# A nanobody against a DUF943 family protein

The site on this DUF943 family protein from Enterobacterales poses a mixed chemical problem. A largely hydrophobic strand lies beside a helix that presents both an aromatic ring and a positive charge, with polar and acidic loop residues nearby. A binder has to cover the greasy surface without leaving the polar groups short of partners.

Target sequence: MKIIAVYSDGSYADVLVKNFPLTDNSKIKWWQKNIPMMKKRFNVPEPSENGVFHVSFWNFDDGYKPAGKEDLLCFNQMKSEVRCVEKKKLMEVKKNKNGEVSILTDDAYVLSKKSTFIKRE

Starting nanobody (VHH): EVQLVESGGGLVQTGDSLRLSCAASGSLSNVLFTAWFRQAPGKQRELVARVYFSGRTNYADFAKVRFTISRDTAKQTVYLQMSSLRPEDTAVYYCAVLQGVDEYWGQGTQVTVSS

Computed backbone of the complex, before any changes:
């Protein structure tokens, strides 16, 4: 697993990755283990004044693509017309105004009081 | 490869102001932020301020009131305006750029504040 780039705008961050863990359990464990590194290196997550944040993980397998008519995720930080990726979201981590932390994949998980993510029915 | 050169440090008196500069040479792409850090003798390096690609800034608590980070994108230069300097601000000040996932650091500039 390799982080290719991090793009953030306050409480919203987009993380481009290769070879991301395949199972939901391994994705969640990766996030929990790597929160300190993400904060130290990238200042991600950067909660708003209300404690809210969103961190989205995108698949980078196909590399950067030029902007076009397709619905792509594009990054103005790049000085190239080849600055977009396909919207292949692997995971989203968010915290709401009530302090609830959740992880969305194909399923939804909520952080319990025991610091474990529990699947939502 | 990106090279960073800090300048503007020196010896000043309590209450003085200084403006530090960080000039980047080489090709910049995928920059998340440019930041100022400082390291006093015997202490760990600590964040002072960041400026993001969008222009948004982020400050350490001790810096929020007295320090201002800014940039000139055409010159690839980031500044730290320091005012009301105190002996506690004595440190080597470092510029760093986070490009993609790579960190590039300057060699530092000494700021010494006498009482």
């Amino acid at each position: 697993m390799k982080i290719i780039a991090v793009y953030s705008d306050g409480s919203y961050a987009d993380v481009l990755v290769k070879n991301f863990p395949l199972t939901d359990n391994s994705k969640i464990k990766w996030w929990q283990k790597n929160i300190p590194m993400m904060k130290k290196r990238f200042n991600v997550p950067e909660p708003s004044e209300n404690g809210v944040f969103h961190v989205s993980f995108w698949n980078f397998d196909d590399g950067y693509k030029p902007a076009g008519k397709e619905d792509l995720l594009c990054f103005n930080q790049m000085k190239s017309e080849v600055r977009c990726v396909e919207k292949k979201k692997l995971m989203e981590v968010k915290k709401n105004k009530n302090g609830e932390v959740s992880i969305l994949t194909d399923d939804a998980y909520v952080l319990s009081k025991k610091s474990t993510f529990i699947k939502r029915e | 490869e990106v090279q960073l050169v800090e300048s503007g440090g020196g010896l000043v008196q309590t209450g003085d102001s200084l403006r530090l500069s960080c000039a980047a040479s080489g090709s910049l792409s995928n920059v998340l932020f440019t930041a100022w850090f400082r390291q006093a003798p015997g202490k760990q390096r600590e964040l002072v301020a960041r400026v993001y690609f969008s222009g948004r800034t982020n400050y350490a608590d001790f810096a929020k009131v007295r320090f201002t980070i800014s940039r000139d994108t055409a010159k690839q230069t980031v500044y730290l305006q320091m005012s009301s300097l105190r002996p506690e601000d004595t440190a080597v000040y470092y510029c760093a750029v986070l490009q993609g996932v790579d960190e590039y650091w300057g060699q530092g500039t000494q700021v010494t504040v006498s009482s």

All structures and outcomes here are computed, so every verdict on binding is a prediction drawn from a modelled interface. Numbering is sequential along each chain, with no antibody scheme applied. Each mutant is built from and compared with the incumbent, the best design so far, which is initially the starting nanobody.

## S29K

With S29K, the modelled interface deteriorates. The binder's S29, in CDR1, only grazes target M78 and K79, and the lysine mutant cannot be placed reliably. Repulsion from target K79 is a plausible cause.

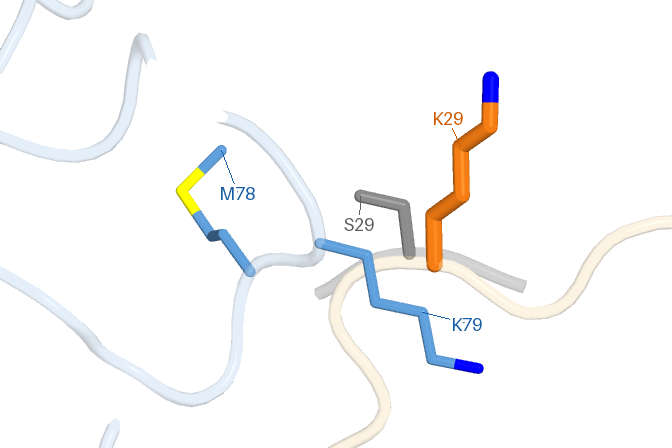
Binder change S29K beside target M78 and K79, with the old side chain gray, the new one orange and target residues blue. Throughout, dashed lines are the polar contacts of just the one model drawn; the discussion ignores those that don't recur across predictions.

## L32D/G100L/V101T

The modelled interface deteriorates sharply under L32D/G100L/V101T, leaving no dependable pose. In the incumbent, L32 of CDR1 rests against target V6, Y7, S8 and F42. In CDR3, G100 skims target I4, V6 and F42, while V101 contacts target I3, A5 and F42. Charge, bulk and polarity arrive together on a hydrophobic patch, and their effects cannot be separated.

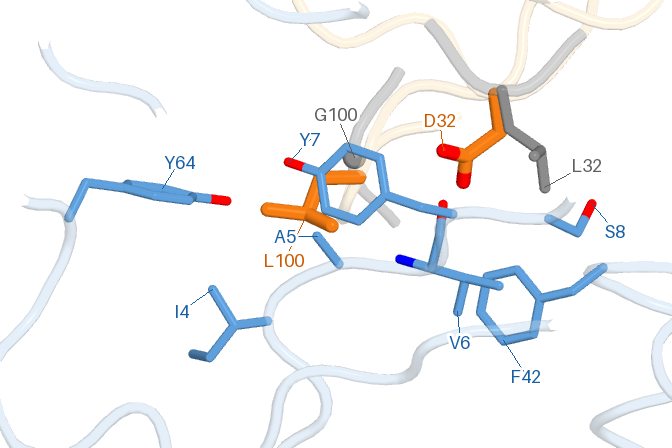
L32D and G100L laid onto the earlier pose, near target I4 to S8, F42 and Y64.

## F33D

F33D makes the modelled interface deteriorate. The binder's F33, in CDR1, lies against target F42, and with aspartate the placement becomes uncertain. A short carboxylate is probably a poor substitute for a ring against another ring.

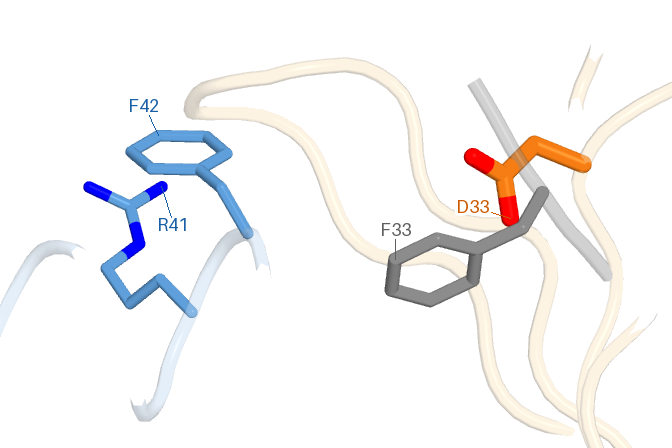
F33D laid onto the earlier pose, beside target R41 and F42.

## R56Y/G100W/V101D

Combining R56Y/G100W/V101D brings a steep deterioration in the modelled interface. The binder's R56, in CDR2, forms a salt bridge with target E46 that tyrosine cannot reproduce. The CDR3 changes put a large ring and a charge where G100 and V101 meet the hydrophobic strand. No credible pose emerges, and any of these could be responsible.

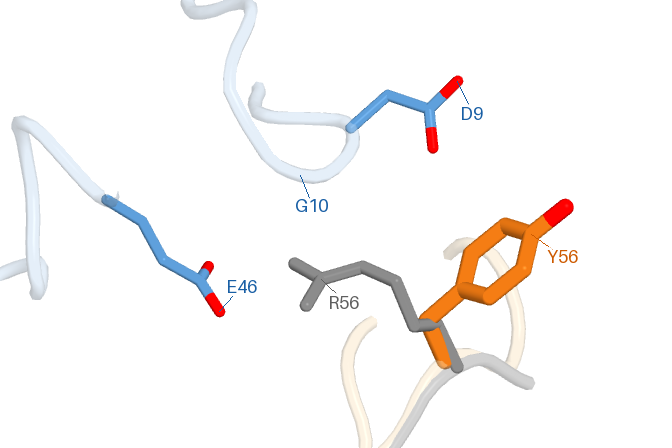
R56Y laid onto the earlier pose, near target D9, G10 and E46.

## F33W/R50I/G100D

For F33W/R50I/G100D, the modelled interface deteriorates badly, with no settled pose. The changes enlarge the binder ring facing target F42, replace the CDR2 arginine that leans on target N43, and add a charge near target I4 and V6. The individual costs are unknown.

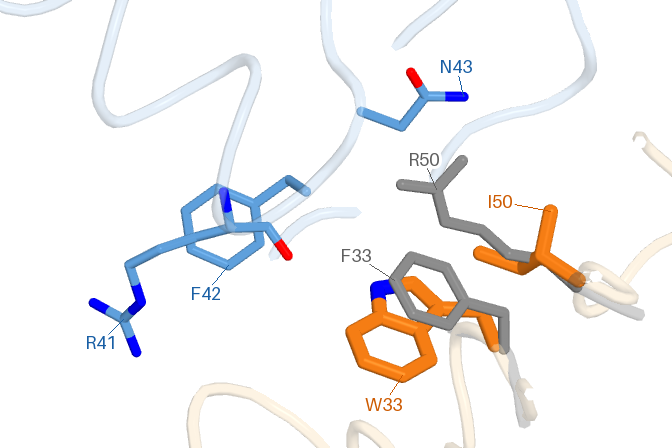
F33W and R50I laid onto the earlier pose, near target R41, F42 and N43.

## V101L

V101L alone causes a large deterioration of the modelled interface. The binder's V101 fits against target I3, A5 and F42, with a backbone hydrogen bond to target R41. Leucine is also hydrophobic but reaches farther, so the loss of a reliable pose suggests too little room.

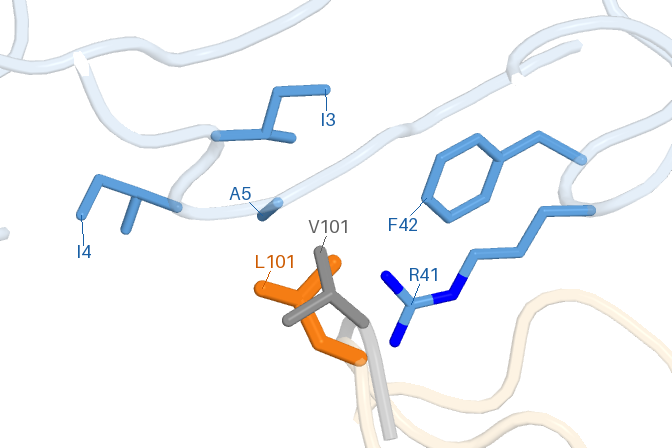
V101L among target I3, I4, A5, R41 and F42.

## N30Y/R50F/R56K

The modelled interface deteriorates greatly with N30Y/R50F/R56K. The binder's N30, in CDR1, hydrogen-bonds to target Y7 and touches target M78, while R50 and R56 engage target N43 and E46. Lysine preserves the charge at 56, but the new rings alter both shape and polarity. The mutant has no trustworthy pose, and no single change can be blamed.

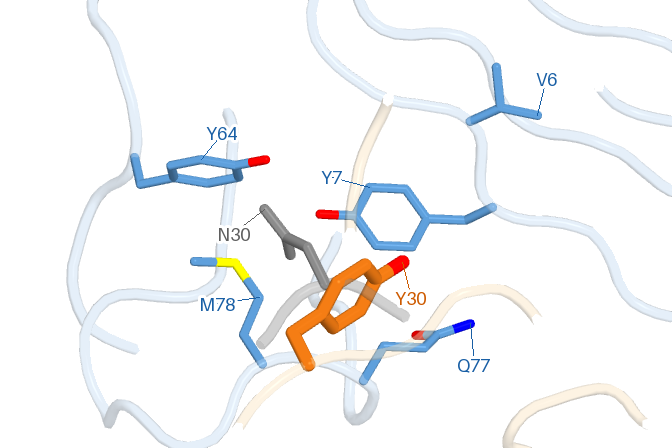
N30Y laid onto the earlier pose, near target V6, Y7, Y64, Q77 and M78.

## L98I

With L98I, the modelled interface improves. This CDR3 position contacts target F42 both before and after, so the contacts do not explain the gain. Isoleucine branches closer to the backbone and may fit the ring better or steady the loop. The mutant becomes the incumbent.

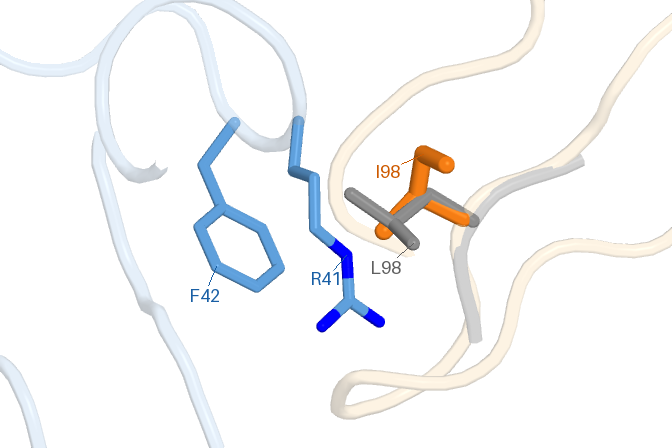
L98I beside target R41 and F42.

## Y52F

Y52F makes the modelled interface deteriorate severely. The binder's Y52, in CDR2, hydrogen-bonds to target N43 and E46. Phenylalanine lacks only the hydroxyl, yet the pose becomes unreliable, which implies that these bonds help anchor the nanobody.

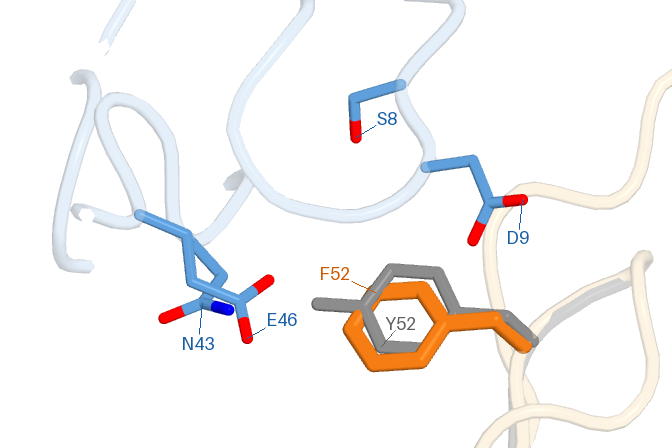
Y52F near target S8, D9, N43 and E46.

## E103Q

A large deterioration of the modelled interface follows E103Q. In the incumbent, E103 of CDR3 forms a salt bridge with target R41. Glutamine has nearly the same shape but gives no secure placement, pointing to the negative charge as the important feature.

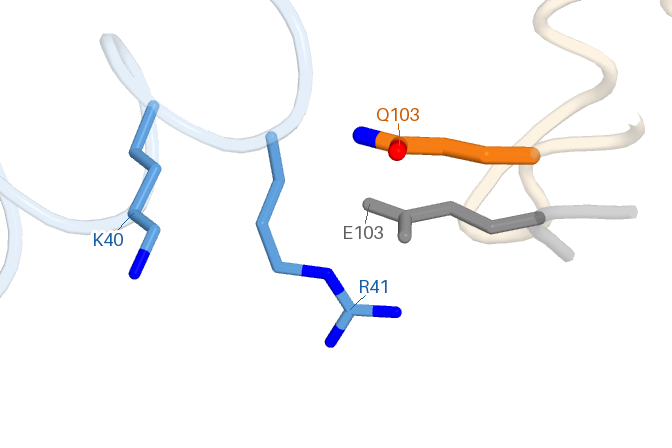
E103Q near target K40 and R41.

## V101A

The modelled interface improves greatly with V101A. The binder's valine touches target I3, I4, A5 and F42, with a backbone hydrogen bond to target R41. Alanine gives up the A5 contact and the R41 bond, keeps the rest, and hydrogen-bonds backbone to backbone with target I4. Binder G100 gains a similar bond with target V6, while binder L28 loses its backbone bond to target K79.

The smaller side chain probably lets CDR3 approach closely enough to pair with the target strand, which also fits the result with leucine. V101A is carried forward alongside L98I.

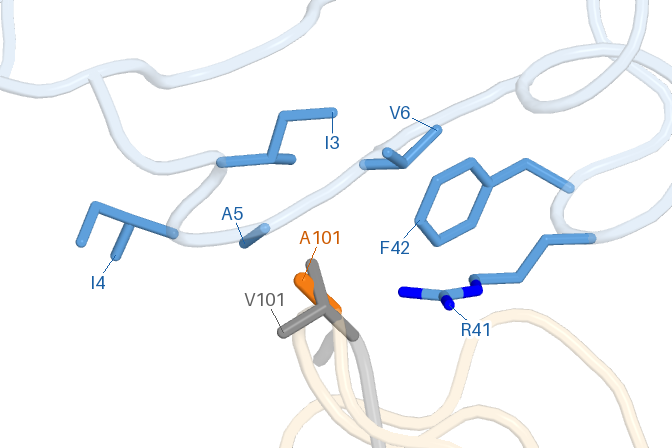
V101A among target I3 to V6, R41 and F42.

## E103N

Under E103N, the modelled interface deteriorates heavily. Asparagine is neutral and shorter than the binder glutamate that pairs with target R41, and the pose is left unresolved. As with glutamine, an amide seems unable to stand in for the charge.

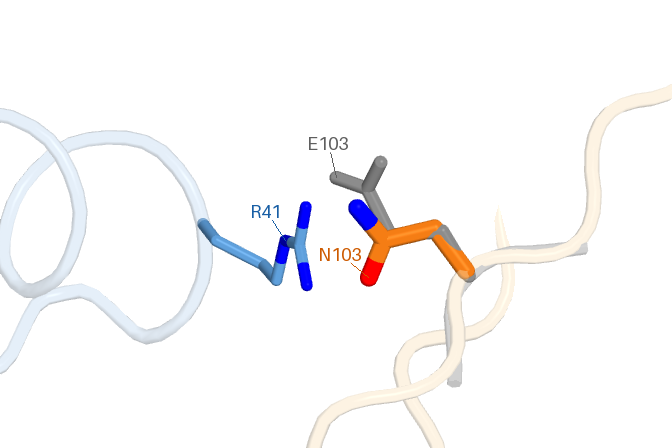
E103N laid onto the earlier pose, beside target R41.

## R56P

R56P produces a major deterioration in the modelled interface, and no convincing pose. Proline cannot make the binder's salt bridge to target E46 and also restricts the CDR2 backbone. Either effect could contribute.

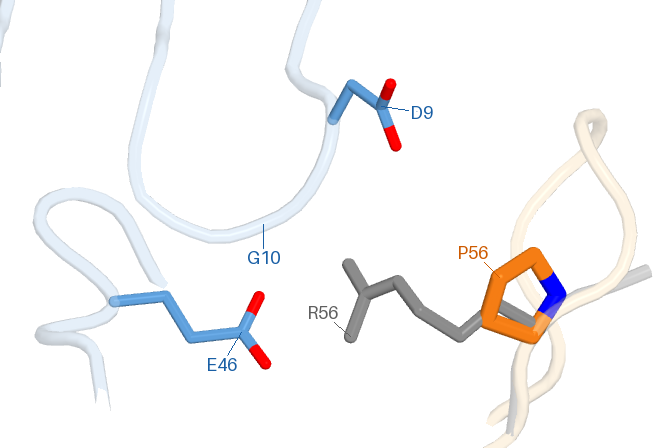
R56P laid onto the earlier pose, near target D9, G10 and E46.

## N30Y/L32F/Y52K

With N30Y/L32F/Y52K, the modelled interface deteriorates drastically, and the nanobody adopts a different pose. Binder position 30 trades hydrogen bonds with target Y7 and Y64, and contact with M78, for contacts with target Y12, H54 and E92. Binder F32 finds no stable partner in place of leucine's hydrophobic patch. Binder K52 leaves target N43 and E46, touching target D106 and forming a salt bridge with D107. These new contacts evidently fail to make up for the original site.

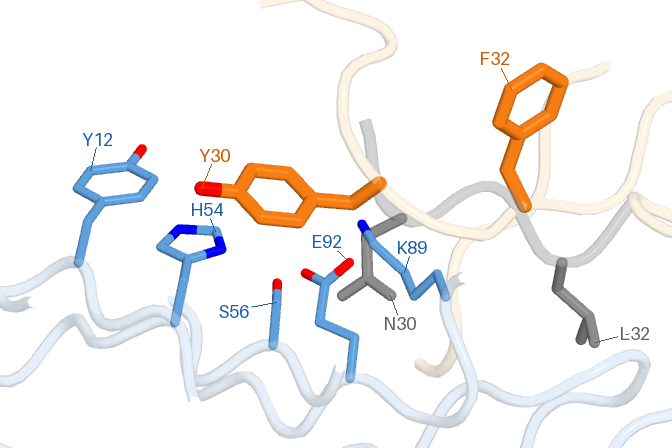
N30Y and L32F with the old binder laid onto the new pose, near target Y12, H54, S56, K89 and E92.

## L32H

The modelled interface deteriorates steeply with L32H. Histidine keeps the binder's contacts with target V6 and F42 and adds a hydrogen bond to the F42 backbone, but loses target Y7 and S8. The backbone bond between binder G100 and target V6 also disappears. A flat, polar ring probably fills this hydrophobic space less well than leucine.

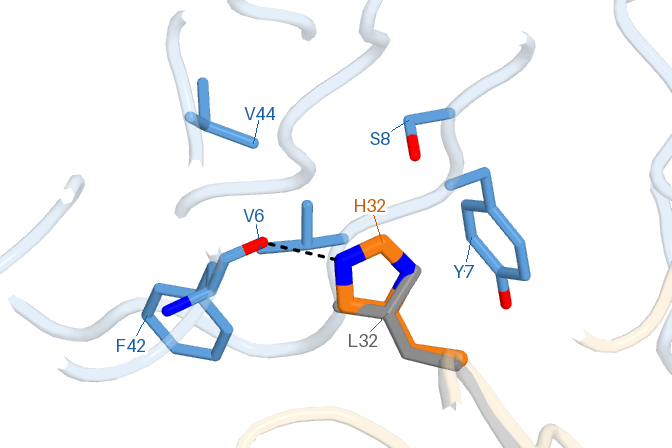
L32H near target V6, Y7, S8, F42 and V44.

## N30G/F53G/N58T

N30G/F53G/N58T improves the modelled interface. Binder G30 exchanges asparagine's contacts with target Y7, Y64 and M78 for a backbone-to-backbone hydrogen bond with target Q77. In CDR2, G53 loses phenylalanine's contacts with target N76 and Q77, and position 58 stays marginal, brushing target E46 but no longer N43. Binder S29 now lies against target K79 and hydrogen-bonds to its backbone, although binder G100 loses its bond to target V6.

Removing side chains may let CDR1 settle against the target loop, but no change is tested alone. All three are kept.

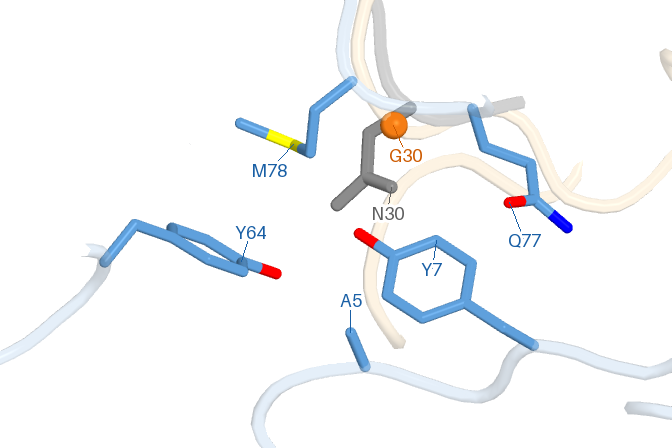
N30G near target A5, Y7, Y64, Q77 and M78.

## The resulting design

The best design overall carries N30G/F53G/N58T/L98I/V101A. Its interface is predicted with confidence and is greatly improved over the start.

Final sequence: EVQLVESGGGLVQTGDSLRLSCAASGSLSGVLFTAWFRQAPGKQRELVARVYGSGRTTYADFAKVRFTISRDTAKQTVYLQMSSLRPEDTAVYYCAVIQGADEYWGQGTQVTVSS

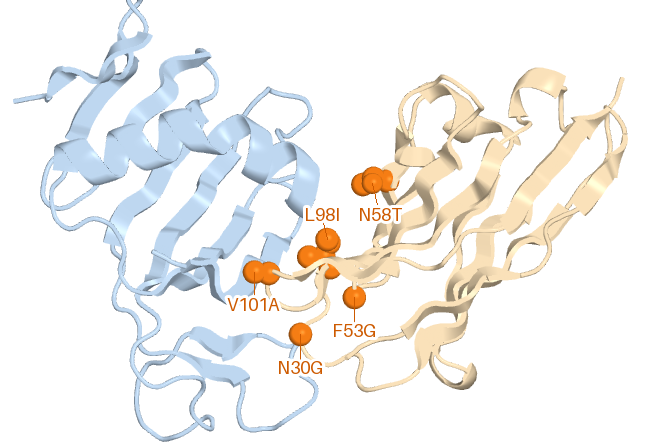
The final complex, with the target pale blue, the binder pale orange and side chains that differ from the start as orange spheres.

## What this target wants

The predictions favor hydrophobic cover around target F42 and the neighboring strand: leucine at binder position 32, phenylalanine at 33 and isoleucine at 98. They favor alanine at binder 101, where the backbone can pair with target I4. Binder G100 is replaced only in combinations, all unfavorable, so glycine remains the cautious choice.

Around that core, the predictions favor specific polar partners: the hydroxyl of binder Y52 for target N43 and E46, the charge of binder E103 for target R41, and binder R56 for target E46. Beside target Q77 to K79, small residues at binder positions 29 and 30 look suitable, although support for G30, G53 and T58 applies only to the group.

The predictions argue against lysine at binder 29, histidine at 32, aspartate at 33, extra bulk at 101, proline at 56 and neutral amides at 103. Even conservative changes can be costly here when they remove a hydroxyl or a charge that has a partner on the target.